The target is a DUF3299 domain-containing protein from Sphingomonas sp. KC8.

Target sequence: MAACAILPILTPAPVFAHDEDIFAPVPENGLSWEVLMSSDAIEWTDEATGTQHLRPAYSAEVVAQRGKKVTVAGFMMATTEAAEQDHFLLFASPPDCLFHMTVGPTRFIEVRMDKPIALRTGAITITGHLELVDQPKGGVFYRISDGHTVGTH

Starting minibinder sequence: MEEVYEMLRELKKKFPEFSYANLLMEFILDSFIERLKKDGKEEEEIEEKAKKRLSSYFRGAESARRERERRQ

This is the structural model for those sequences.
């Protein structure tokens, strides 16, 4: 039995959190996903009913943005079959499927646009008013209202 | 529509490892159904389309589970 120096095992960066997550670029004077992802999700299951509960624990940095006009770049995911969308999800990383993405309520924003836009596969930049949902349904923490695109010509 | 939501409950039970994806799918399904209602679609058509969407989710979850198992 050889005595050896015990080094802490350096875990490689999580594969999907570091190597597979391509984030949309932060627009000038925009709100970054680093900030949005600084909040936590608190989960628990009601053992009497089996119901899973999820509530936000918003960071101070995120709370400071509540109700303000923000600019965020991200990737669209449609919620309907329509060619143009006025209600969609905006993800920090490209959504290829729900199961390959590092999924969590701080990694997407529900967007409600002023006017419908065509689906786009590349990053888009949206400006609108940031809402923090206090009692989320479906795990939606962040919402942008009165959304419009920026710099898309 | 009772059958669609029963199907959703069964999917969430079958794939507990995708808890966040399940929650998001529930939100997407609700949005999809509400839009079809707003567009004046009949309940039978809405139910059929919703079931197709859930079937696609089921196949995606199964494929993702299989992929995870292959990487281990």
């Amino acid at each position: 039995m050889a005595a050896c120096a015990i080094l802490p095992i350096l875990t490689p960066a999580p594969v999907f959190a570091h190597d597979e997550d391509i984030f949309a670029p932060v627009p000038e004077n925009g709100l970054s996903w680093e900030v949005l992802m600084s909040s936590d999700a608190i989960e628990w299951t009601d053992e009497a009913t089996g119901t899973q509960h999820l509530r936000p624990a918003y960071s101070a940095e995120v709370v400071a943005q509540r109700g303000k006009k923000v600019t965020v770049a991200g990737f669209m995911m449609a919620t309907t079959e329509a060619a143009e969308q006025d209600h969609f999800l905006l993800f920090a990383s490209p959504p290829d499927c729900l199961f390959h993405m590092t999924v969590g309520p701080t990694r997407f924003i529900e967007v409600r646009m002023d006017k419908p836009i065509a689906l786009r596969t590349g990053a888009i930049t949206i400006t609108g008013h940031l809402e923090l949902v206090d009692q989320p349904k479906g795990g939606v923490f962040y919402r942008i209202s009165d959304g419009h695109t920026v710099g898309t010509h | 529509m009772e059958e669609v939501y029963e199907m959703l409950r069964e999917l969430k039970k079958k794939f507990p490892e995708f808890s966040y994806a399940n929650l998001l799918m529930e939100f997407i399904l609700d949005s999809f159904i509400e839009r079809l209602k707003k567009d004046g679609k009949e309940e039978e058509e809405i139910e059929e389309k919703a079931k197709k969407r859930l079937s696609s989710y089921f196949r995606g979850a199964e494929s993702a589970r299989r992929e995870r198992e292959r990487r281990q």

All structures and binding outcomes here come from computation, and none has been measured.

## Mutant 1: A21S

In the starting binder, A21 on helix 2 rests against target L98 and F99. Replacing it with serine is predicted to improve binding, and the substitution is kept. S21 still touches F99 and forms a hydrogen bond to the backbone of L98, probably anchoring this target loop with little added bulk.

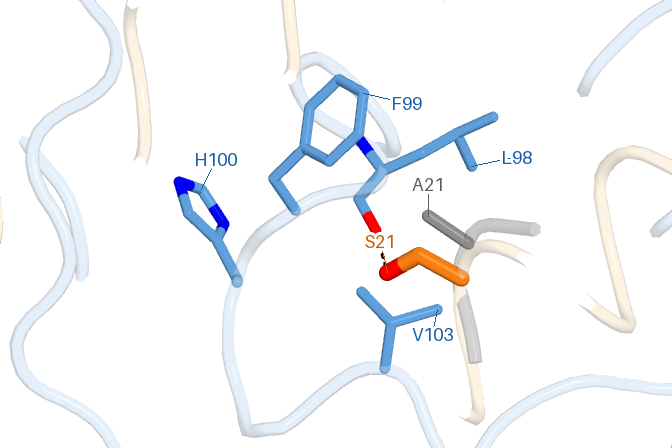
A21S beside target L98 and F99, with the old side chain gray, the new one orange and target residues blue. Dashes in these pictures mark polar contacts in a single prediction; some don't hold up in repeat predictions, and the text doesn't count them.

## Mutant 2: L23I

Binder L23, on helix 2, contacts target Q52, L54 and G138. Against the best design so far, L23I is computed to be unfavorable, so leucine stays. Isoleucine reaches the same residues, and binder E67 gains a hydrogen bond to target H100. The contacts do not explain the loss, though β-branching may suit the helix less well.

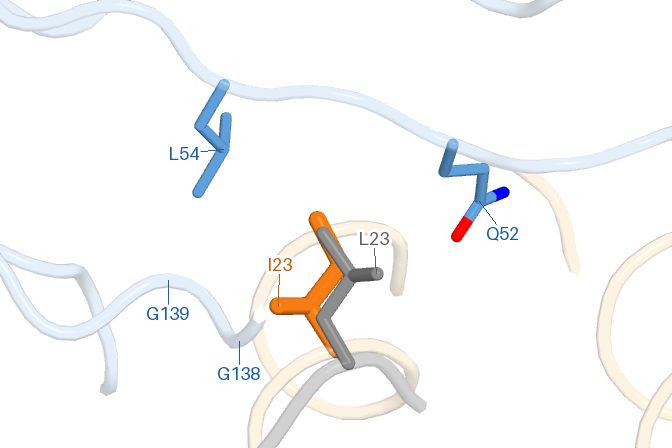
L23I with target Q52, L54 and G138.

## Mutant 3: F18T and R35L

These substitutions replace the binder's loop residue F18, which touches target F99, and helix 2 residue R35, which touches target T80. The pair is expected to hurt binding greatly and is dropped. The binder can no longer be placed reliably on the target. Losing either contact could be responsible.

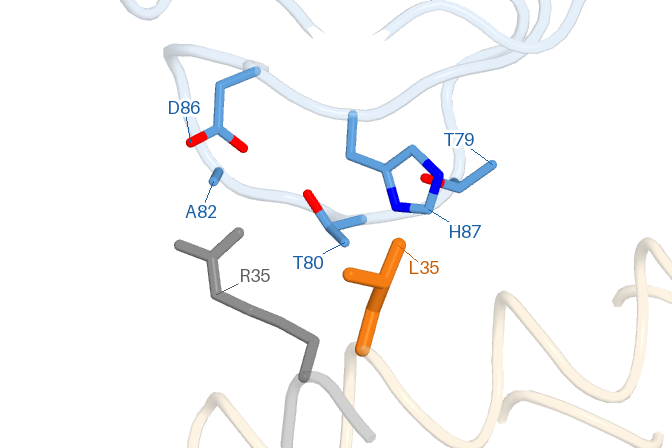
R35L near target T79, T80 and D86.

## Mutant 4: I28A

I28A shortens a binder side chain on helix 2 that lies against target L89. It is predicted to impair binding severely, and isoleucine is retained. No dependable bound arrangement emerges, perhaps because alanine leaves a cavity in the hydrophobic interface.

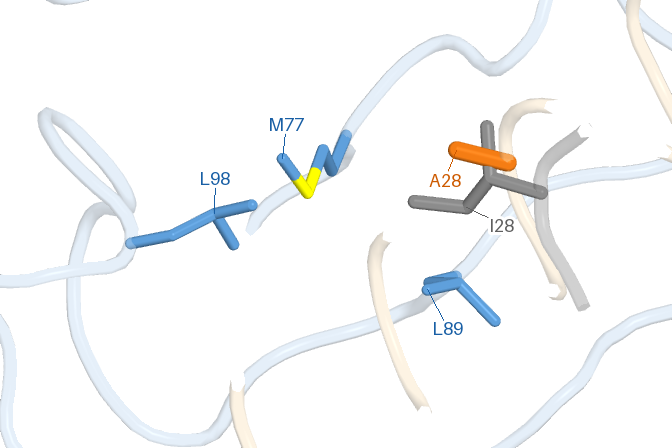
I28A with target M77, L89 and L98.

## Mutant 5: L8F and E47R

Neither binder L8 on helix 1 nor E47 on helix 3 makes lasting contact with the target. Changing both is computed to be unfavorable, and neither substitution is kept. The new residues also stay off the interface, while binder I28 gains target L98 and binder S19 loses a hydrogen bond to target E43. An indirect effect through helix packing is plausible.

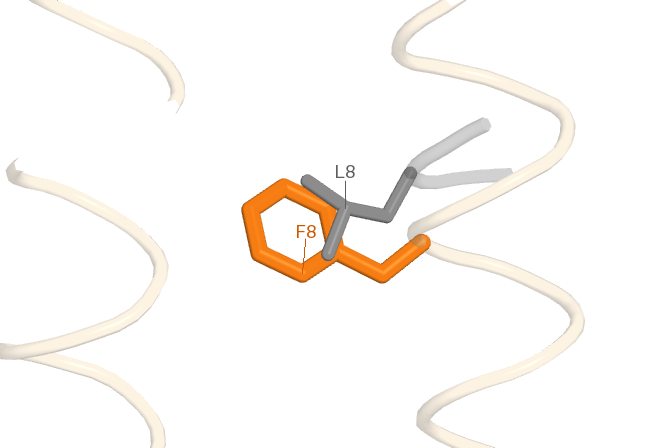
L8F, with no target residue close enough to draw.

## Mutant 6: R53L and S56E

On binder helix 3, R53 only grazes target T79, T80 and E81, and S56 has no stable partner. The double substitution is predicted to leave binding about unchanged and is not adopted. L53 meets target I6, L7 and L10, while E56 touches target A5 and I6 and hydrogen-bonds to the I6 backbone. Losses may offset these gains: binder S19 gives up its bond to target E43, and binder L24 leaves target F91.

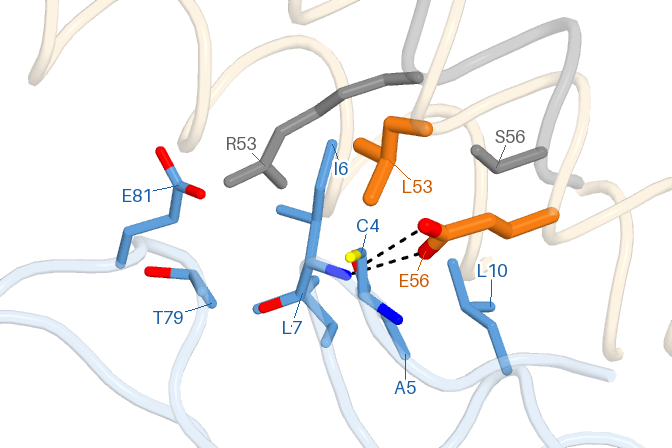
R53L and S56E with target A5, I6, L7 and L10.

## Mutant 7: Y20V

Binder Y20 on helix 2 spreads across target L54, V103, G104 and P105. Valine here is expected to hurt binding, so tyrosine remains. V20 reaches only V103, and although binder E67 gains a hydrogen bond to target H100, the small side chain seems unable to replace the ring's broad surface.

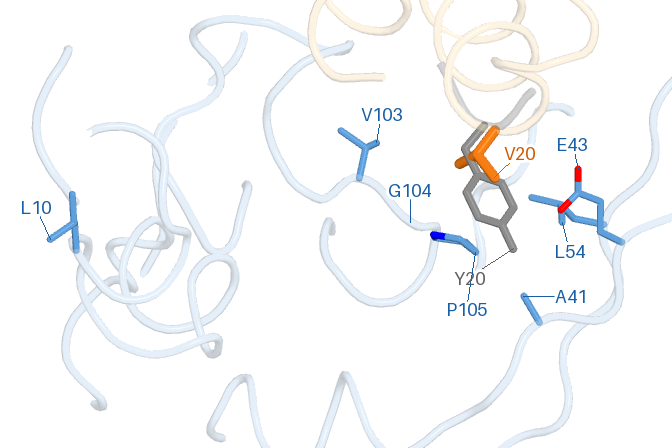
Y20V with target L54, V103, G104 and P105.

## Mutant 8: L11I and L23M

Binder L11 on helix 1 has no consistent target contact, whereas L23 meets target Q52, L54 and G138. Together the substitutions are predicted to impair binding and are discarded. I11 stays off the interface, and M23 keeps the same partners. Binder M25 and I28 gain target L98, but binder L24 loses target F91. That repacking may be costly, though neither substitution can be singled out.

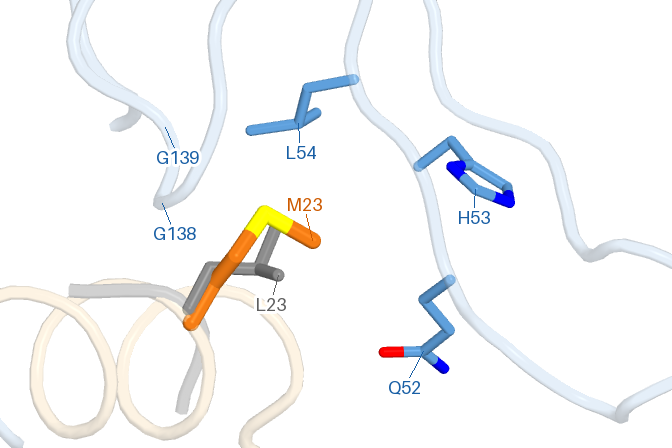
L23M beside target Q52, L54 and G138.

## Mutant 9: R35T

Binder R35, the helix 2 neighbor of target T80, now changes alone. Threonine is computed to be unfavorable and is not kept. It still touches T80, but binder F27 loses target G138. A long, positive side chain may better suit this spot near the acidic target D86, although no salt bridge is seen.

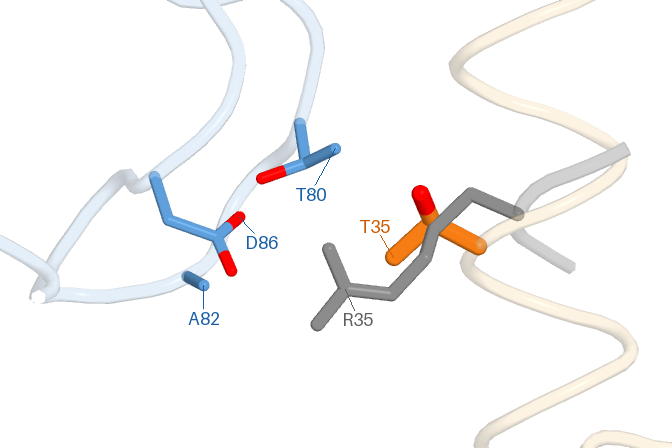
R35T with target T80, A82 and D86.

## Mutant 10: S31L and Y57F

Binder S31 on helix 2 touches target T79, and Y57 on helix 3 touches target F99. This pair of substitutions is predicted to improve binding greatly and joins A21S in the best design so far. L31 adds target H87, and F57 adds target L98. Binder S21 and I28 also settle against L98 and binder L24 reaches target V103, although binder S19 and L23 lose target E43 and L54, respectively. Trading hydroxyls for fuller nonpolar packing probably helps, but each substitution's share is unknown.

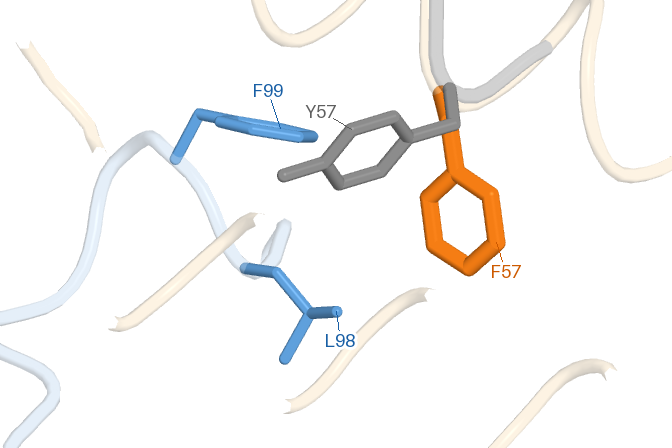
Y57F beside target L98 and F99.

## Mutant 11: S21M

Binder S21 now touches target L98 and F99 and hydrogen-bonds to the L98 backbone. Methionine is computed to be roughly neutral, so serine stays. The binder shifts, with M21 contacting target M101 and T102 and making a backbone-to-backbone hydrogen bond with M101. Binder F18 moves from target F99 to T102, and binder L24 loses target F91 and L98. Gains and losses appear to cancel.

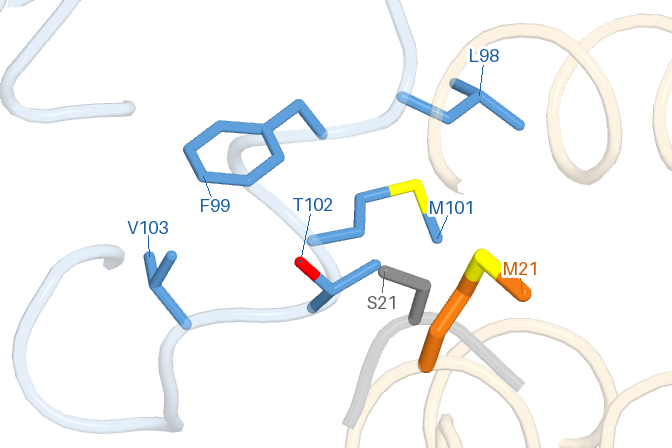
S21M with target L98, F99, M101 and T102.

## Mutant 12: S19M and R53L

Binder S19 on helix 2 only brushes target Q52, and R53 on helix 3 skims target A78 and T79. The two substitutions are expected to help binding, and both are carried forward. M19 lies across target E43, Q52, H53 and L54, while L53 meets target L7. Binder L23 regains target L54, and binder F27 trades target G138 for L89. Firmer packing at two marginal sites is the likely reason, though neither substitution is tested alone.

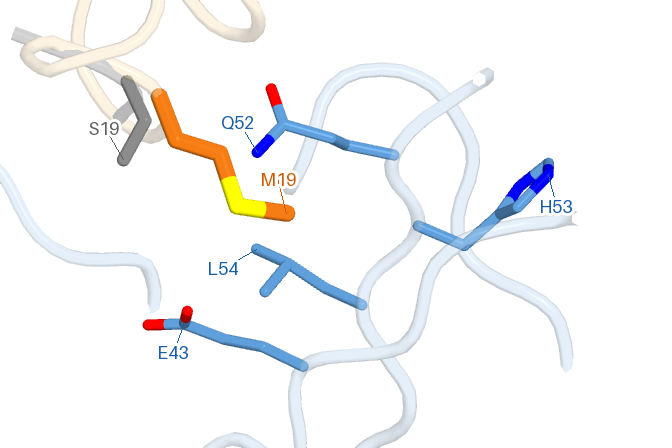
S19M with target E43, Q52, H53 and L54.

## Mutant 13: P16W and F18L

In the binder's loop, P16 has only slight contact with target Q52, and F18 leans on target F99. This mutant is computed to be strongly unfavorable and is set aside. W16 makes a backbone hydrogen bond to Q52 and L18 still touches F99, so the contacts offer no explanation. The loop may need proline's rigidity, the aromatic ring, or both.

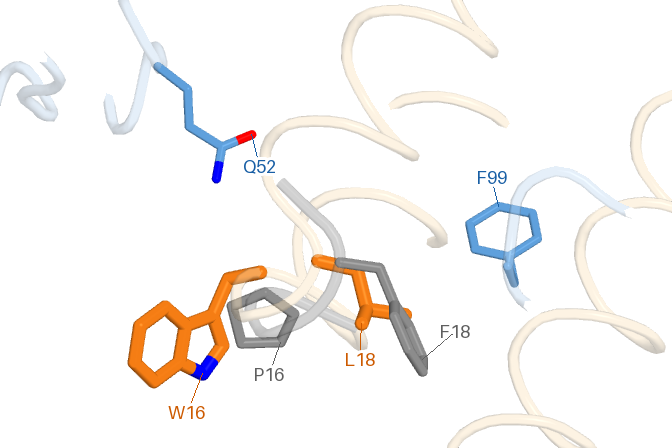
P16W and F18L with target Q52 and F99.

## Mutant 14: Y20T and F57M

Binder Y20 now hydrogen-bonds to target E43 while covering L54 and V103 through P105. Binder F57 contacts target I6, L98 and F99. Replacing both rings is predicted to impair binding, so both stay. T20 retains only V103 and M57 only F99, and binder L24 and F27 lose target L89. The reduced coverage probably accounts for the decline.

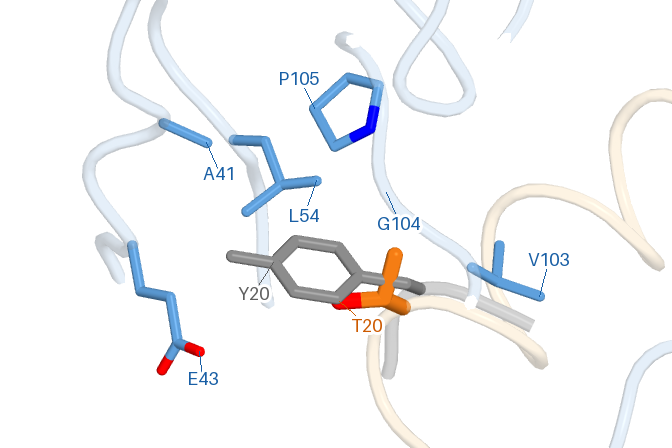
Y20T with target E43, L54 and V103.

## Mutant 15: Y20F

Y20F removes just the hydroxyl from the binder tyrosine that hydrogen-bonds to target E43. It is expected to hurt binding and is not adopted. F20 keeps the other partners but loses E43, while binder M19 and L23 lose target L54, and M19 also loses target H53. The hydroxyl seems to help seat this end of helix 2.

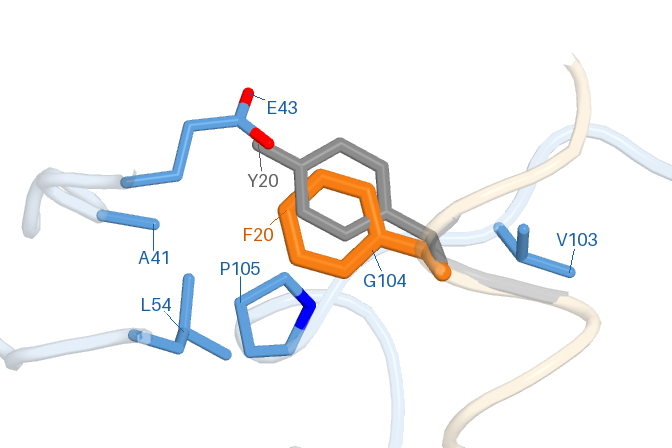
Y20F with target E43, L54, V103 and P105.

## Mutant 16: L53W and A61F

On binder helix 3, L53 touches target L7 and A61 touches target F99. Enlarging both is predicted to impair binding sharply, and the mutant is dropped. W53 merely grazes target L7 and L98. F61 keeps F99, but binder F18 and S21 lose it, and binder Y20 loses its bond to target E43. One or both bulky rings may push neighboring contacts apart.

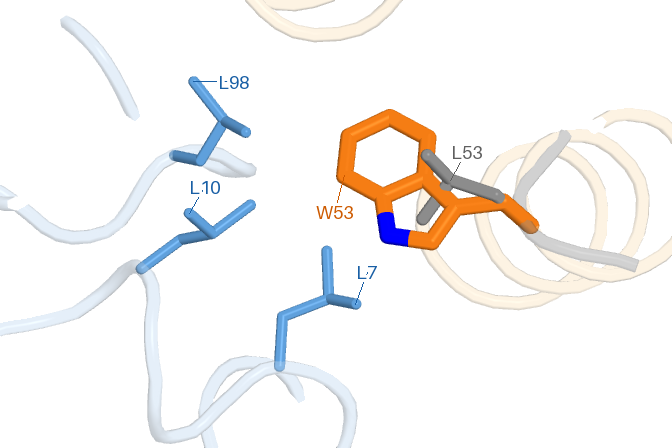
L53W with target L7, L10 and L98, the old binder overlaid on the new pose.

## Mutant 17: M19H and L24E

On binder helix 2, M19 covers target E43 and Q52 through L54, while L24 nestles among target L89, F91, L98, V103 and F108. The pair is computed to be highly unfavorable and is rejected. No reliable complex is obtained. Burying a glutamate in that hydrophobic pocket is a likely cause, though histidine may contribute.

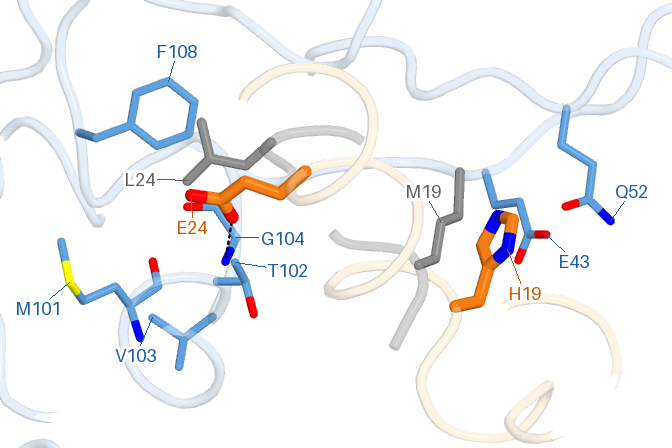
M19H and L24E with target E43, Q52, V103 and F108.

## The final design

The best design overall is mutant 12, which carries S19M, A21S, S31L, R53L and Y57F. It is predicted to bind far better than the starting design, with a confidently modelled interface.

Final sequence: MEEVYEMLRELKKKFPEFMYSNLLMEFILDLFIERLKKDGKEEEEIEEKAKKLLSSFFRGAESARRERERRQ

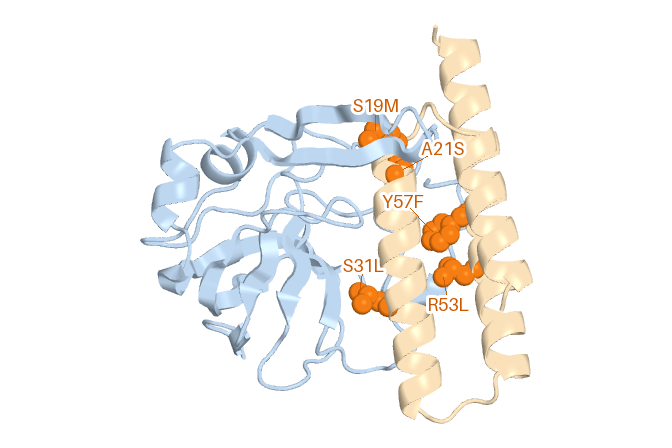
The final complex, with the target pale blue, the binder pale orange and the substituted side chains as orange spheres.

## What this target wants

The predictions favor a hydrophobic face on binder helix 2, with L24 in the target pocket formed by L89, F91, L98, V103 and F108, supported by binder F27 and I28. Binder position 20 prefers tyrosine, apparently for both its ring and its bond to target E43. Serine at 21 can bond to the target L98 backbone, and methionine offers no advantage there. Leucine is preferred to isoleucine at 23, and arginine to threonine at 35.

Around this core, binder F18, F57 and the small A61 gather on target F99. Nonpolar side chains are favored in the pairs tested, binder L31 with F57 and M19 with L53.

The predictions argue against shrinking binder residues 20 or 28. With less certainty, because the substitutions come in pairs, they also discourage a charge at 24, replacing loop residues P16 and F18, and bulky aromatics at 53 and 61.